# Tuning a Helical Minibinder Against a Polymerase Beta Nucleotidyltransferase Domain

The target is an archaeal polymerase beta nucleotidyltransferase domain-containing protein.

Target sequence: MKKKVQNELNSFINRIKKTIEIKCVILFGSQARGDYTQVSNIDLIIIADFKEDFFNRILNLTRLNKSRYNFELFCYTETEFSKMFERGNALVLDSINEGIPLLGKSFFKMYEEKLTQLFQKGLKKSSCTWILV

Parent sequence, the starting minibinder: MSERDERRLARLLEEGRRTADRIERVLALLAAVNRGDEDPDPGDPEARRALREAGSVEGAYRLAARLNRRLRALNRELQEILRRYAR

This is the structural model for those sequences.
Amino acid sequence: MKKKVQNELNSFINRIKKTIEIKCVILFGSQARGDYTQVSNIDLIIIADFKEDFFNRILNLTRLNKSRYNFELFCYTETEFSKMFERGNALVLDSINEGIPLLGKSFFKMYEEKLTQLFQKGLKKSSCTWILV
Amino acid sequence: MSERDERRLARLLEEGRRTADRIERVLALLAAVNRGDEDPDPGDPEARRALREAGSVEGAYRLAARLNRRLRALNRELQEILRRYAR
């Protein structure tokens, strides 16, 4: 990830921290995999104590992005994230499998361990989805 | 914000809510099937059809993945609108 992107991402996260207590921030998608282009989106999962509905969270946090970069946000409470993970939600599983924790590394490591356990129980990734058997 | 953009934003928020709800219903159905429920609570009709047609849970997982991609596209359009008014 380019230095300019890192600086703007850190500034963005710091602005968010002023408005809500964050449990974890996960960089995922092309930026985490290293197969990005100059115009690639920056994919973020933000886990925090949100009170709004899902899209109003995104609206509120997007207003804090003062950079020229497109931060694609997925904002969940800890309970929502846990439920989505346990049910095999592909976005959440991908974020743990290939993501980089920018904040809340202990939380992220707990889910890495959970993902390892799912693989041991037969979890498989096909071309564009996850299948829990 | 322009009236046109306000209407687009409202549609995106509603479509995003519906798409997110569908994802959760598909996954809830899959969880019930994995528990062995004989007649799981009705979920998304498209997911139930996909499960029947595929004869496996894989079809329903693929539907959930497709809906996740749609949700991401809605997110991108939402952010495009908001960036015009971020100043």

Every structure and every effect on binding described here comes from a structure prediction model's scoring of the interface; none was measured.

## The end of helix 3 and the length of helix 1

R83L: binding is predicted to hold steady versus the parent sequence. Binder residue 83 sits near the end of helix 3. Arg83 reaches the target's backbone at Arg68 and Tyr69 through side-chain hydrogen bonds. Leu83 gives these up and rests against target Thr62 and Asn70 instead. The new nonpolar contact may roughly repay the lost polar ones. The parent sequence stays as it was.

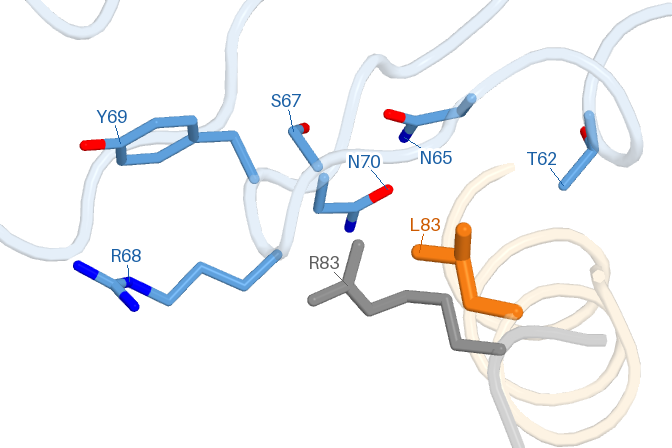
R83L in close-up, with the old side chain gray, the new one orange and target residues, including Thr62, Arg68, Tyr69 and Asn70, in blue. Only one of the repeated predictions is pictured each time, with dashes for its possible hydrogen bonds; only those that persist from model to model count as bonds in the text.

Mutation D21R, predicted affinity: up. Residue 21 lies on helix 1 of the binder, and neither Asp21 nor Arg21 makes a steady contact with the target. The changes appear elsewhere. Binder Leu9 and Leu82 now pack on target Phe55, and Leu82 also meets Ile58. Meanwhile, binder Leu27 loses Arg87 and Asn89, and binder Asn75 loses its hydrogen bond to the backbone of target Leu73. These contacts don't show why reversing the charge helps. D21R joins the parent sequence.

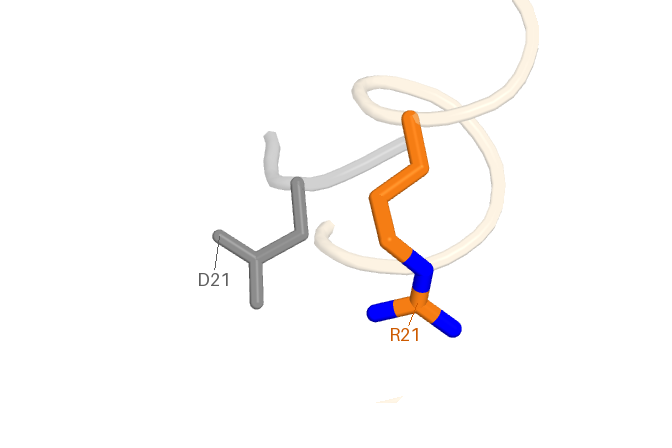
D21R in close-up, with no target residue near enough to be drawn.

The variant bearing L27D is predicted to underperform the parent sequence. On helix 1, binder Leu27 lightly touches target Arg87, Gly88 and Asn89. Asp27 hydrogen-bonds to Asn89, and a salt bridge forms between binder Arg17 and target Asp53. However, the predicted pose shifts, and binder Leu9 and Leu82 both leave target Phe55. Losing that nonpolar packing may cost more than the new polar contacts return. The mutation is dropped.

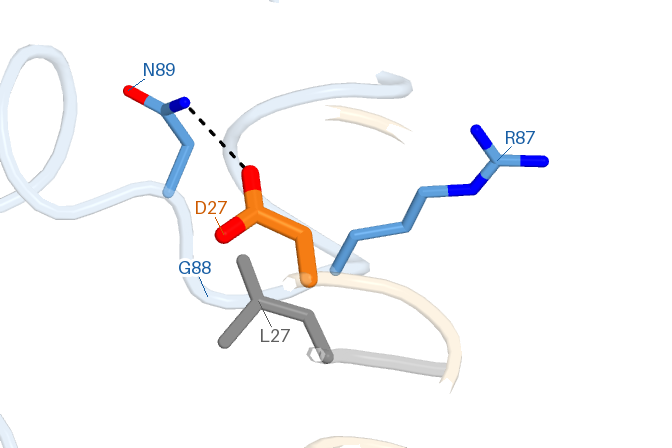
L27D in close-up, beside target residues Arg87, Gly88 and Asn89.

## Helix 3 and the C-terminal tail

E58L: binding is predicted to deteriorate sharply versus the parent sequence. Glu58, on helix 3 of the binder, makes only a light contact with target Ile131. With Leu58, the model no longer settles on a reliable arrangement of the two proteins, so there are no new contacts to read. A leucine beside an isoleucine looks reasonable on paper, and the contacts don't explain the size of this drop. Glu58 stays.

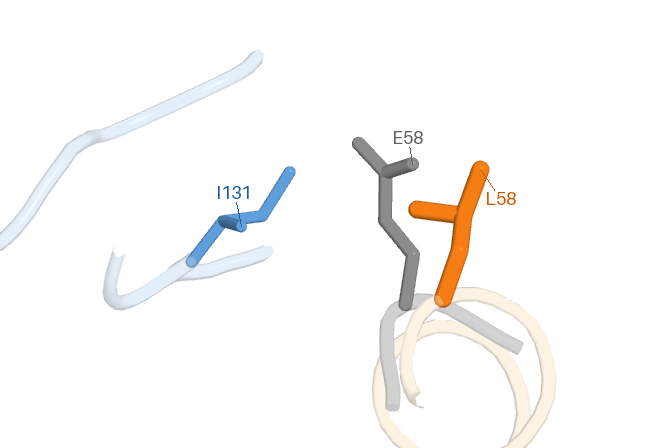
E58L near target Ile131, with the variant laid onto the earlier design's pose.

Mutation Q79K, predicted affinity: sharply down. Binder Gln79, on helix 3, packs against target Ile58, Glu72 and Leu73, and its side chain hydrogen-bonds to the backbone of Leu73. Lys79 leaves the model without a dependable pose. Lysine could in principle pair with Glu72, but it is also longer and charged, and may fit poorly where glutamine touches both polar and nonpolar neighbors. Gln79 stays.

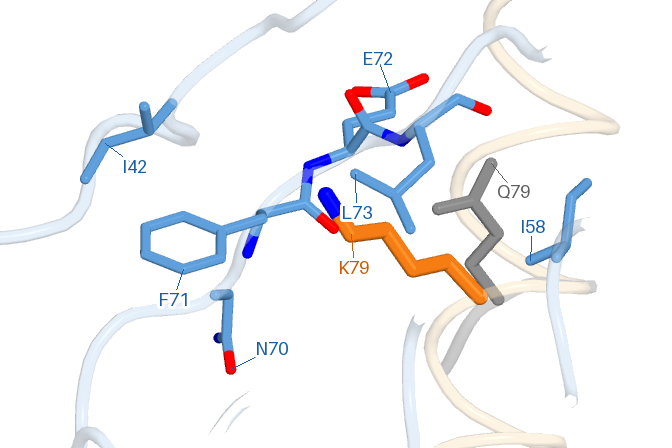
Q79K near target residues Ile58, Glu72 and Leu73, with the variant laid onto the earlier design's pose.

The variant bearing A86R is predicted to perform like the parent sequence. Residue 86 is in the loop at the binder's C-terminal end, where Ala86 packs on target Thr62 and Arg63. Arg86 instead hydrogen-bonds to the target backbone at Asn65, Ser67 and Tyr69. The pose shifts as well: binder Leu71 gains Phe55, while binder Leu9 loses it and Gln79 loses its packing on Ile58 and Glu72. Gains and losses may simply cancel. The parent sequence is unchanged.

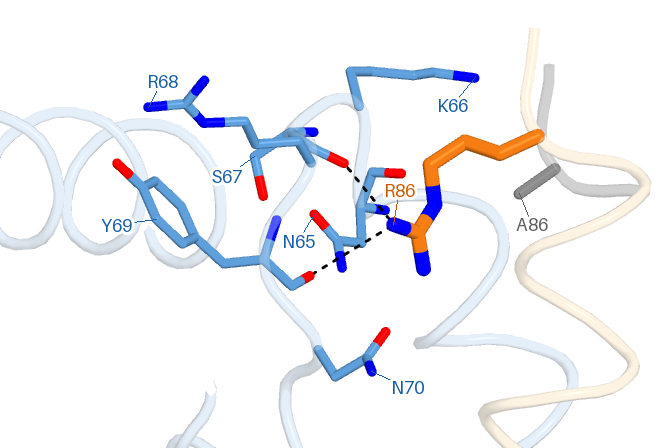
A86R near target residues Asn65, Ser67 and Tyr69, with the old binder laid onto the new pose.

## Helix 1 at positions 13 and 24

L13V: binding is predicted to deteriorate versus the parent sequence. Binder Leu13, on helix 1, rests lightly against target Phe55. Val13 is also nonpolar and only a little smaller, yet the model finds no trustworthy pose for it. So slight a change in size is not an obvious reason, and the contacts offer no other. Leu13 stays.

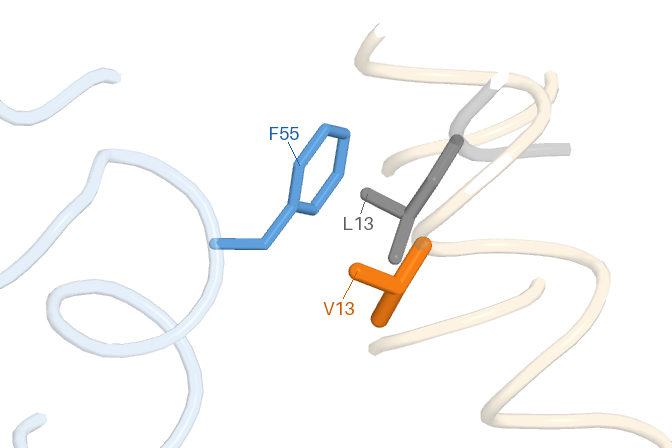
L13V in close-up, facing target Phe55.

Mutation L13E, predicted affinity: down. At the same helix 1 position, Glu13 still packs on target Phe55, so contact alone doesn't secure the interface. The likelier problem is chemical: a negatively charged side chain is a poor partner for a nonpolar aromatic ring. Leu13 stays again.

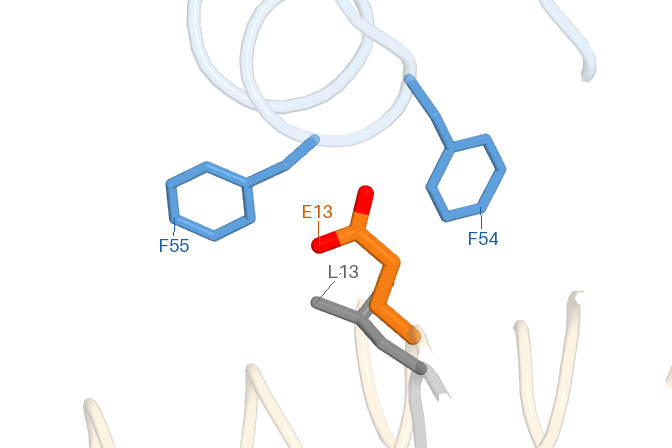
L13E in close-up, near target residues Phe54 and Phe55.

The variant bearing E24L is predicted to underperform the parent sequence by a wide margin. Binder Glu24, on helix 1, forms a salt bridge with target Arg87. Leucine carries no charge and cannot replace it, and the predicted complex loses its well-defined pose. Losing that charge pair is the plausible cause. Glu24 stays.

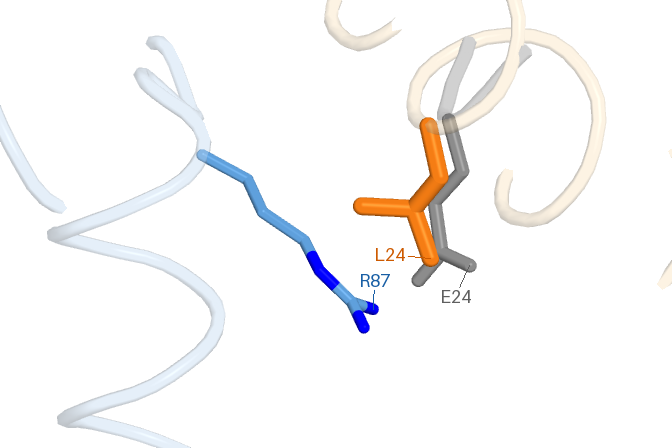
E24L near target Arg87, with the variant laid onto the earlier design's pose.

## The target-facing side of helix 3

N75R: binding is predicted to deteriorate sharply versus the parent sequence. Binder Asn75, on helix 3, packs on target Phe74. Arg75 is much larger and brings a positive charge, and the model can't place the resulting complex with confidence. Bulk and charge beside an aromatic residue may both be unwelcome here. Asn75 stays.

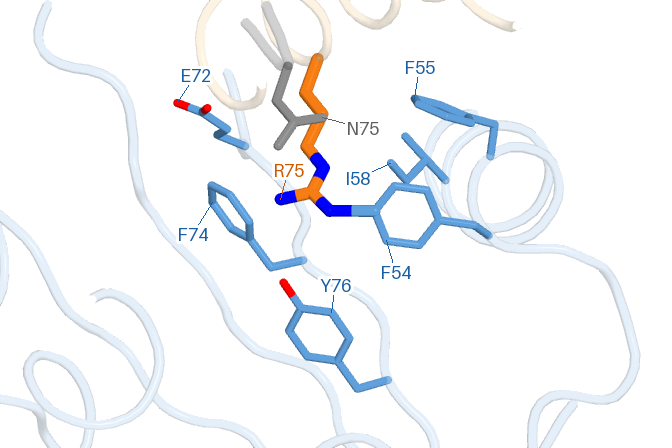
N75R in close-up, near target residues Phe54, Glu72, Phe74 and Tyr76.

Mutation N68F, predicted affinity: sharply down. Asn68 lies on helix 3 of the binder and makes slight contact with target Asn89 and Ala90. Phe68 is far bulkier and nonpolar, and no reliable pose emerges. The space beside these two residues may be too tight for an aromatic ring. The parent sequence keeps Asn68.

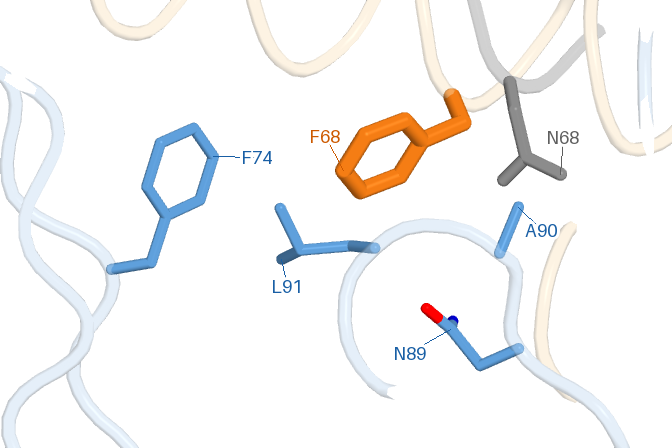
N68F in close-up, near target residues Asn89, Ala90 and Leu91.

The variant bearing L71F is predicted to outperform the parent sequence. Binder Leu71, on helix 3, has no steady target contact in the current parent. Phe71 packs on target Phe74, probably because its larger aromatic side chain suits an aromatic neighbor. Binder Leu27 also regains Arg87, and Asn75 regains its side-chain hydrogen bond to the backbone of Leu73. L71F joins D21R in the parent sequence.

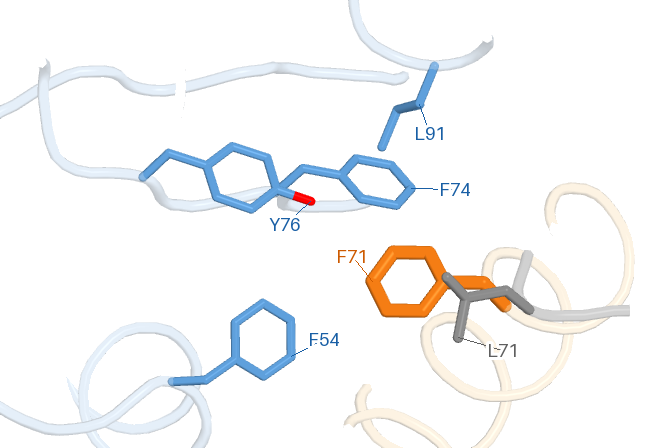
L71F in close-up, near target residues Phe54, Phe74, Tyr76 and Leu91.

R72N: binding is predicted to deteriorate sharply versus the parent sequence. Binder Arg72, on helix 3, forms a salt bridge with target Asp43 and packs on Phe74 and Leu91. Asn72 is shorter and uncharged, so it can't offer the same charge pairing, and the predicted pose becomes unreliable. That lost pairing probably matters. Arg72 stays.

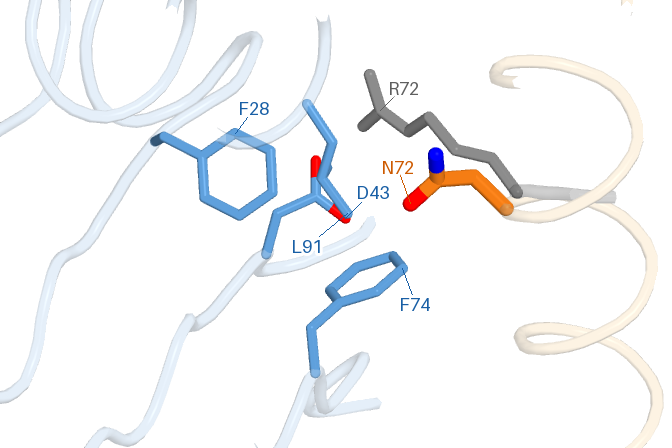
R72N near target residues Asp43, Phe74 and Leu91, with the variant laid onto the earlier design's pose.

Mutation F71Y, predicted affinity: down. It adds one hydroxyl group to the phenylalanine now at binder position 71. Tyr71 loses the packing on target Phe74 and only grazes Phe54 and Tyr76. Binder Tyr61 also gives up its side-chain hydrogen bond to the backbone of Leu132, though it gains packing on Thr129. The added polarity may suit this aromatic surface less well. Phe71 stays.

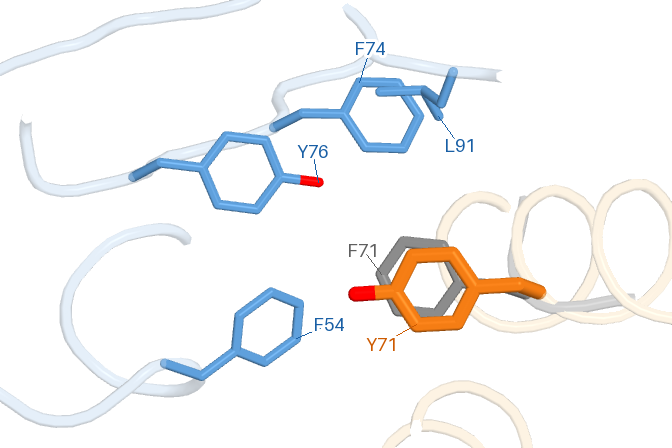
F71Y in close-up, near target residues Phe54, Phe74 and Tyr76.

## The Phe55 and Leu73 contacts

The variant bearing L13A is predicted to outperform the parent sequence. In the current parent, binder Leu13 packs on target Phe54 and Phe55; the smaller Ala13 keeps only Phe55. Fewer contacts accompany a better prediction, so the contacts don't explain the gain. Nor is size a simple guide, since valine, between leucine and alanine in size, did worse in an earlier parent. L13A is carried forward.

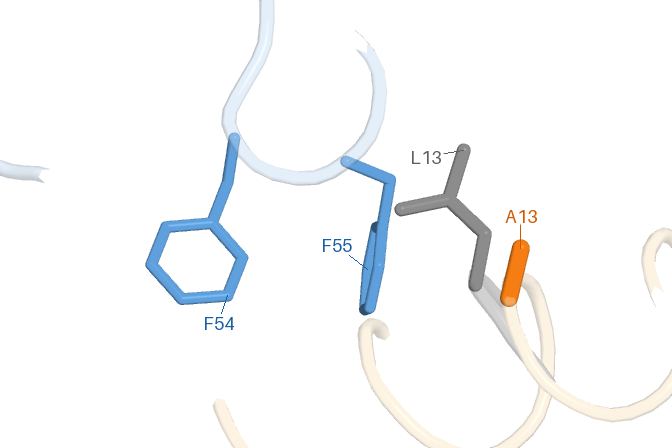
L13A in close-up, near target residues Phe54 and Phe55.

Q79H: binding is predicted to improve over the parent sequence. His79 keeps every direct contact of Gln79: packing on target Ile58, Glu72 and Leu73, and the side-chain hydrogen bond to the backbone of Leu73. Elsewhere, the side chain of binder Asn34 gains a hydrogen bond to the backbone of Leu132, while Ala86 loses Thr62. Histidine evidently can preserve the local pattern, but why it does better remains unclear. Q79H is carried forward.

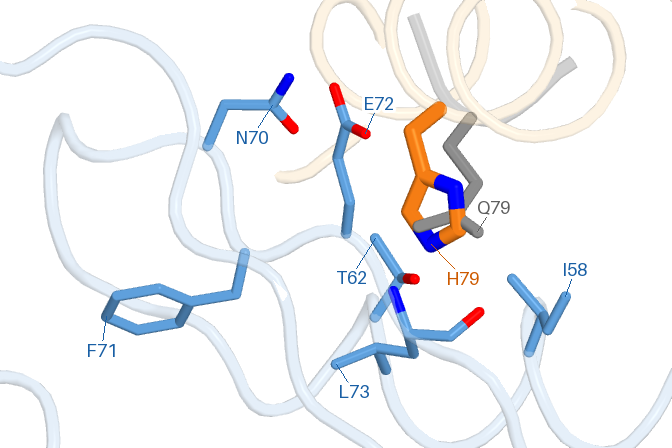
Q79H in close-up, near target residues Ile58, Glu72 and Leu73.

## The final design

The best design combines D21R, L71F, L13A and Q79H, and its binding is predicted to be far better than that of the starting minibinder.

Final sequence: MSERDERRLARLAEEGRRTARRIERVLALLAAVNRGDEDPDPGDPEARRALREAGSVEGAYRLAARLNRRFRALNRELHEILRRYAR

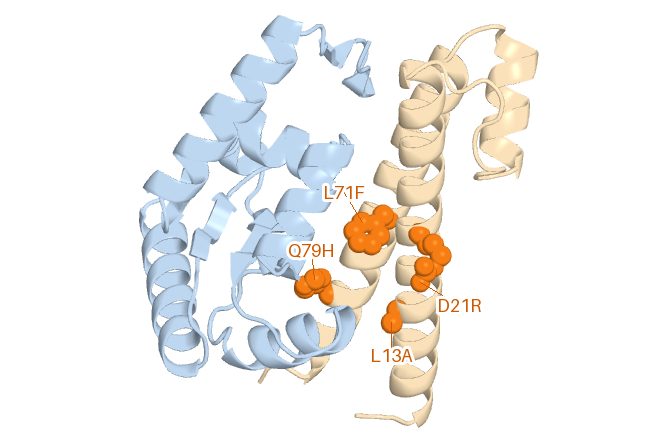
The whole final complex, with the target pale blue, the binder pale orange and the side chains that differ from the start shown as orange spheres.

## What this target wants from a binder

The predictions favor two charged anchors: a negative side chain at binder position 24 for target Arg87, and a positive one at position 72 for target Asp43. Neutral replacements at either site are predicted to cost a great deal.

Between these anchors, the target's Phe54, Phe55 and Phe74 favor nonpolar partners. Phenylalanine is the best side chain tried at position 71, ahead of leucine and tyrosine. Position 13 favors alanine and disfavors glutamate, but valine's poor result warns against a simple size rule.

Along the Leu73 edge, the predictions favor side chains that can hydrogen-bond to the target's backbone without adding bulk: asparagine at 75, and histidine or glutamine at 79. Arginine at 75 and lysine at 79 are best avoided, as are phenylalanine at 68 and aspartate at 27. Glutamate at 58 is worth keeping, though the reason is unclear.

Positions 83 and 86 appear tolerant, with polar and nonpolar side chains scoring alike. Position 21 favors arginine over aspartate without touching the target, a reminder that contacts alone don't account for every predicted gain.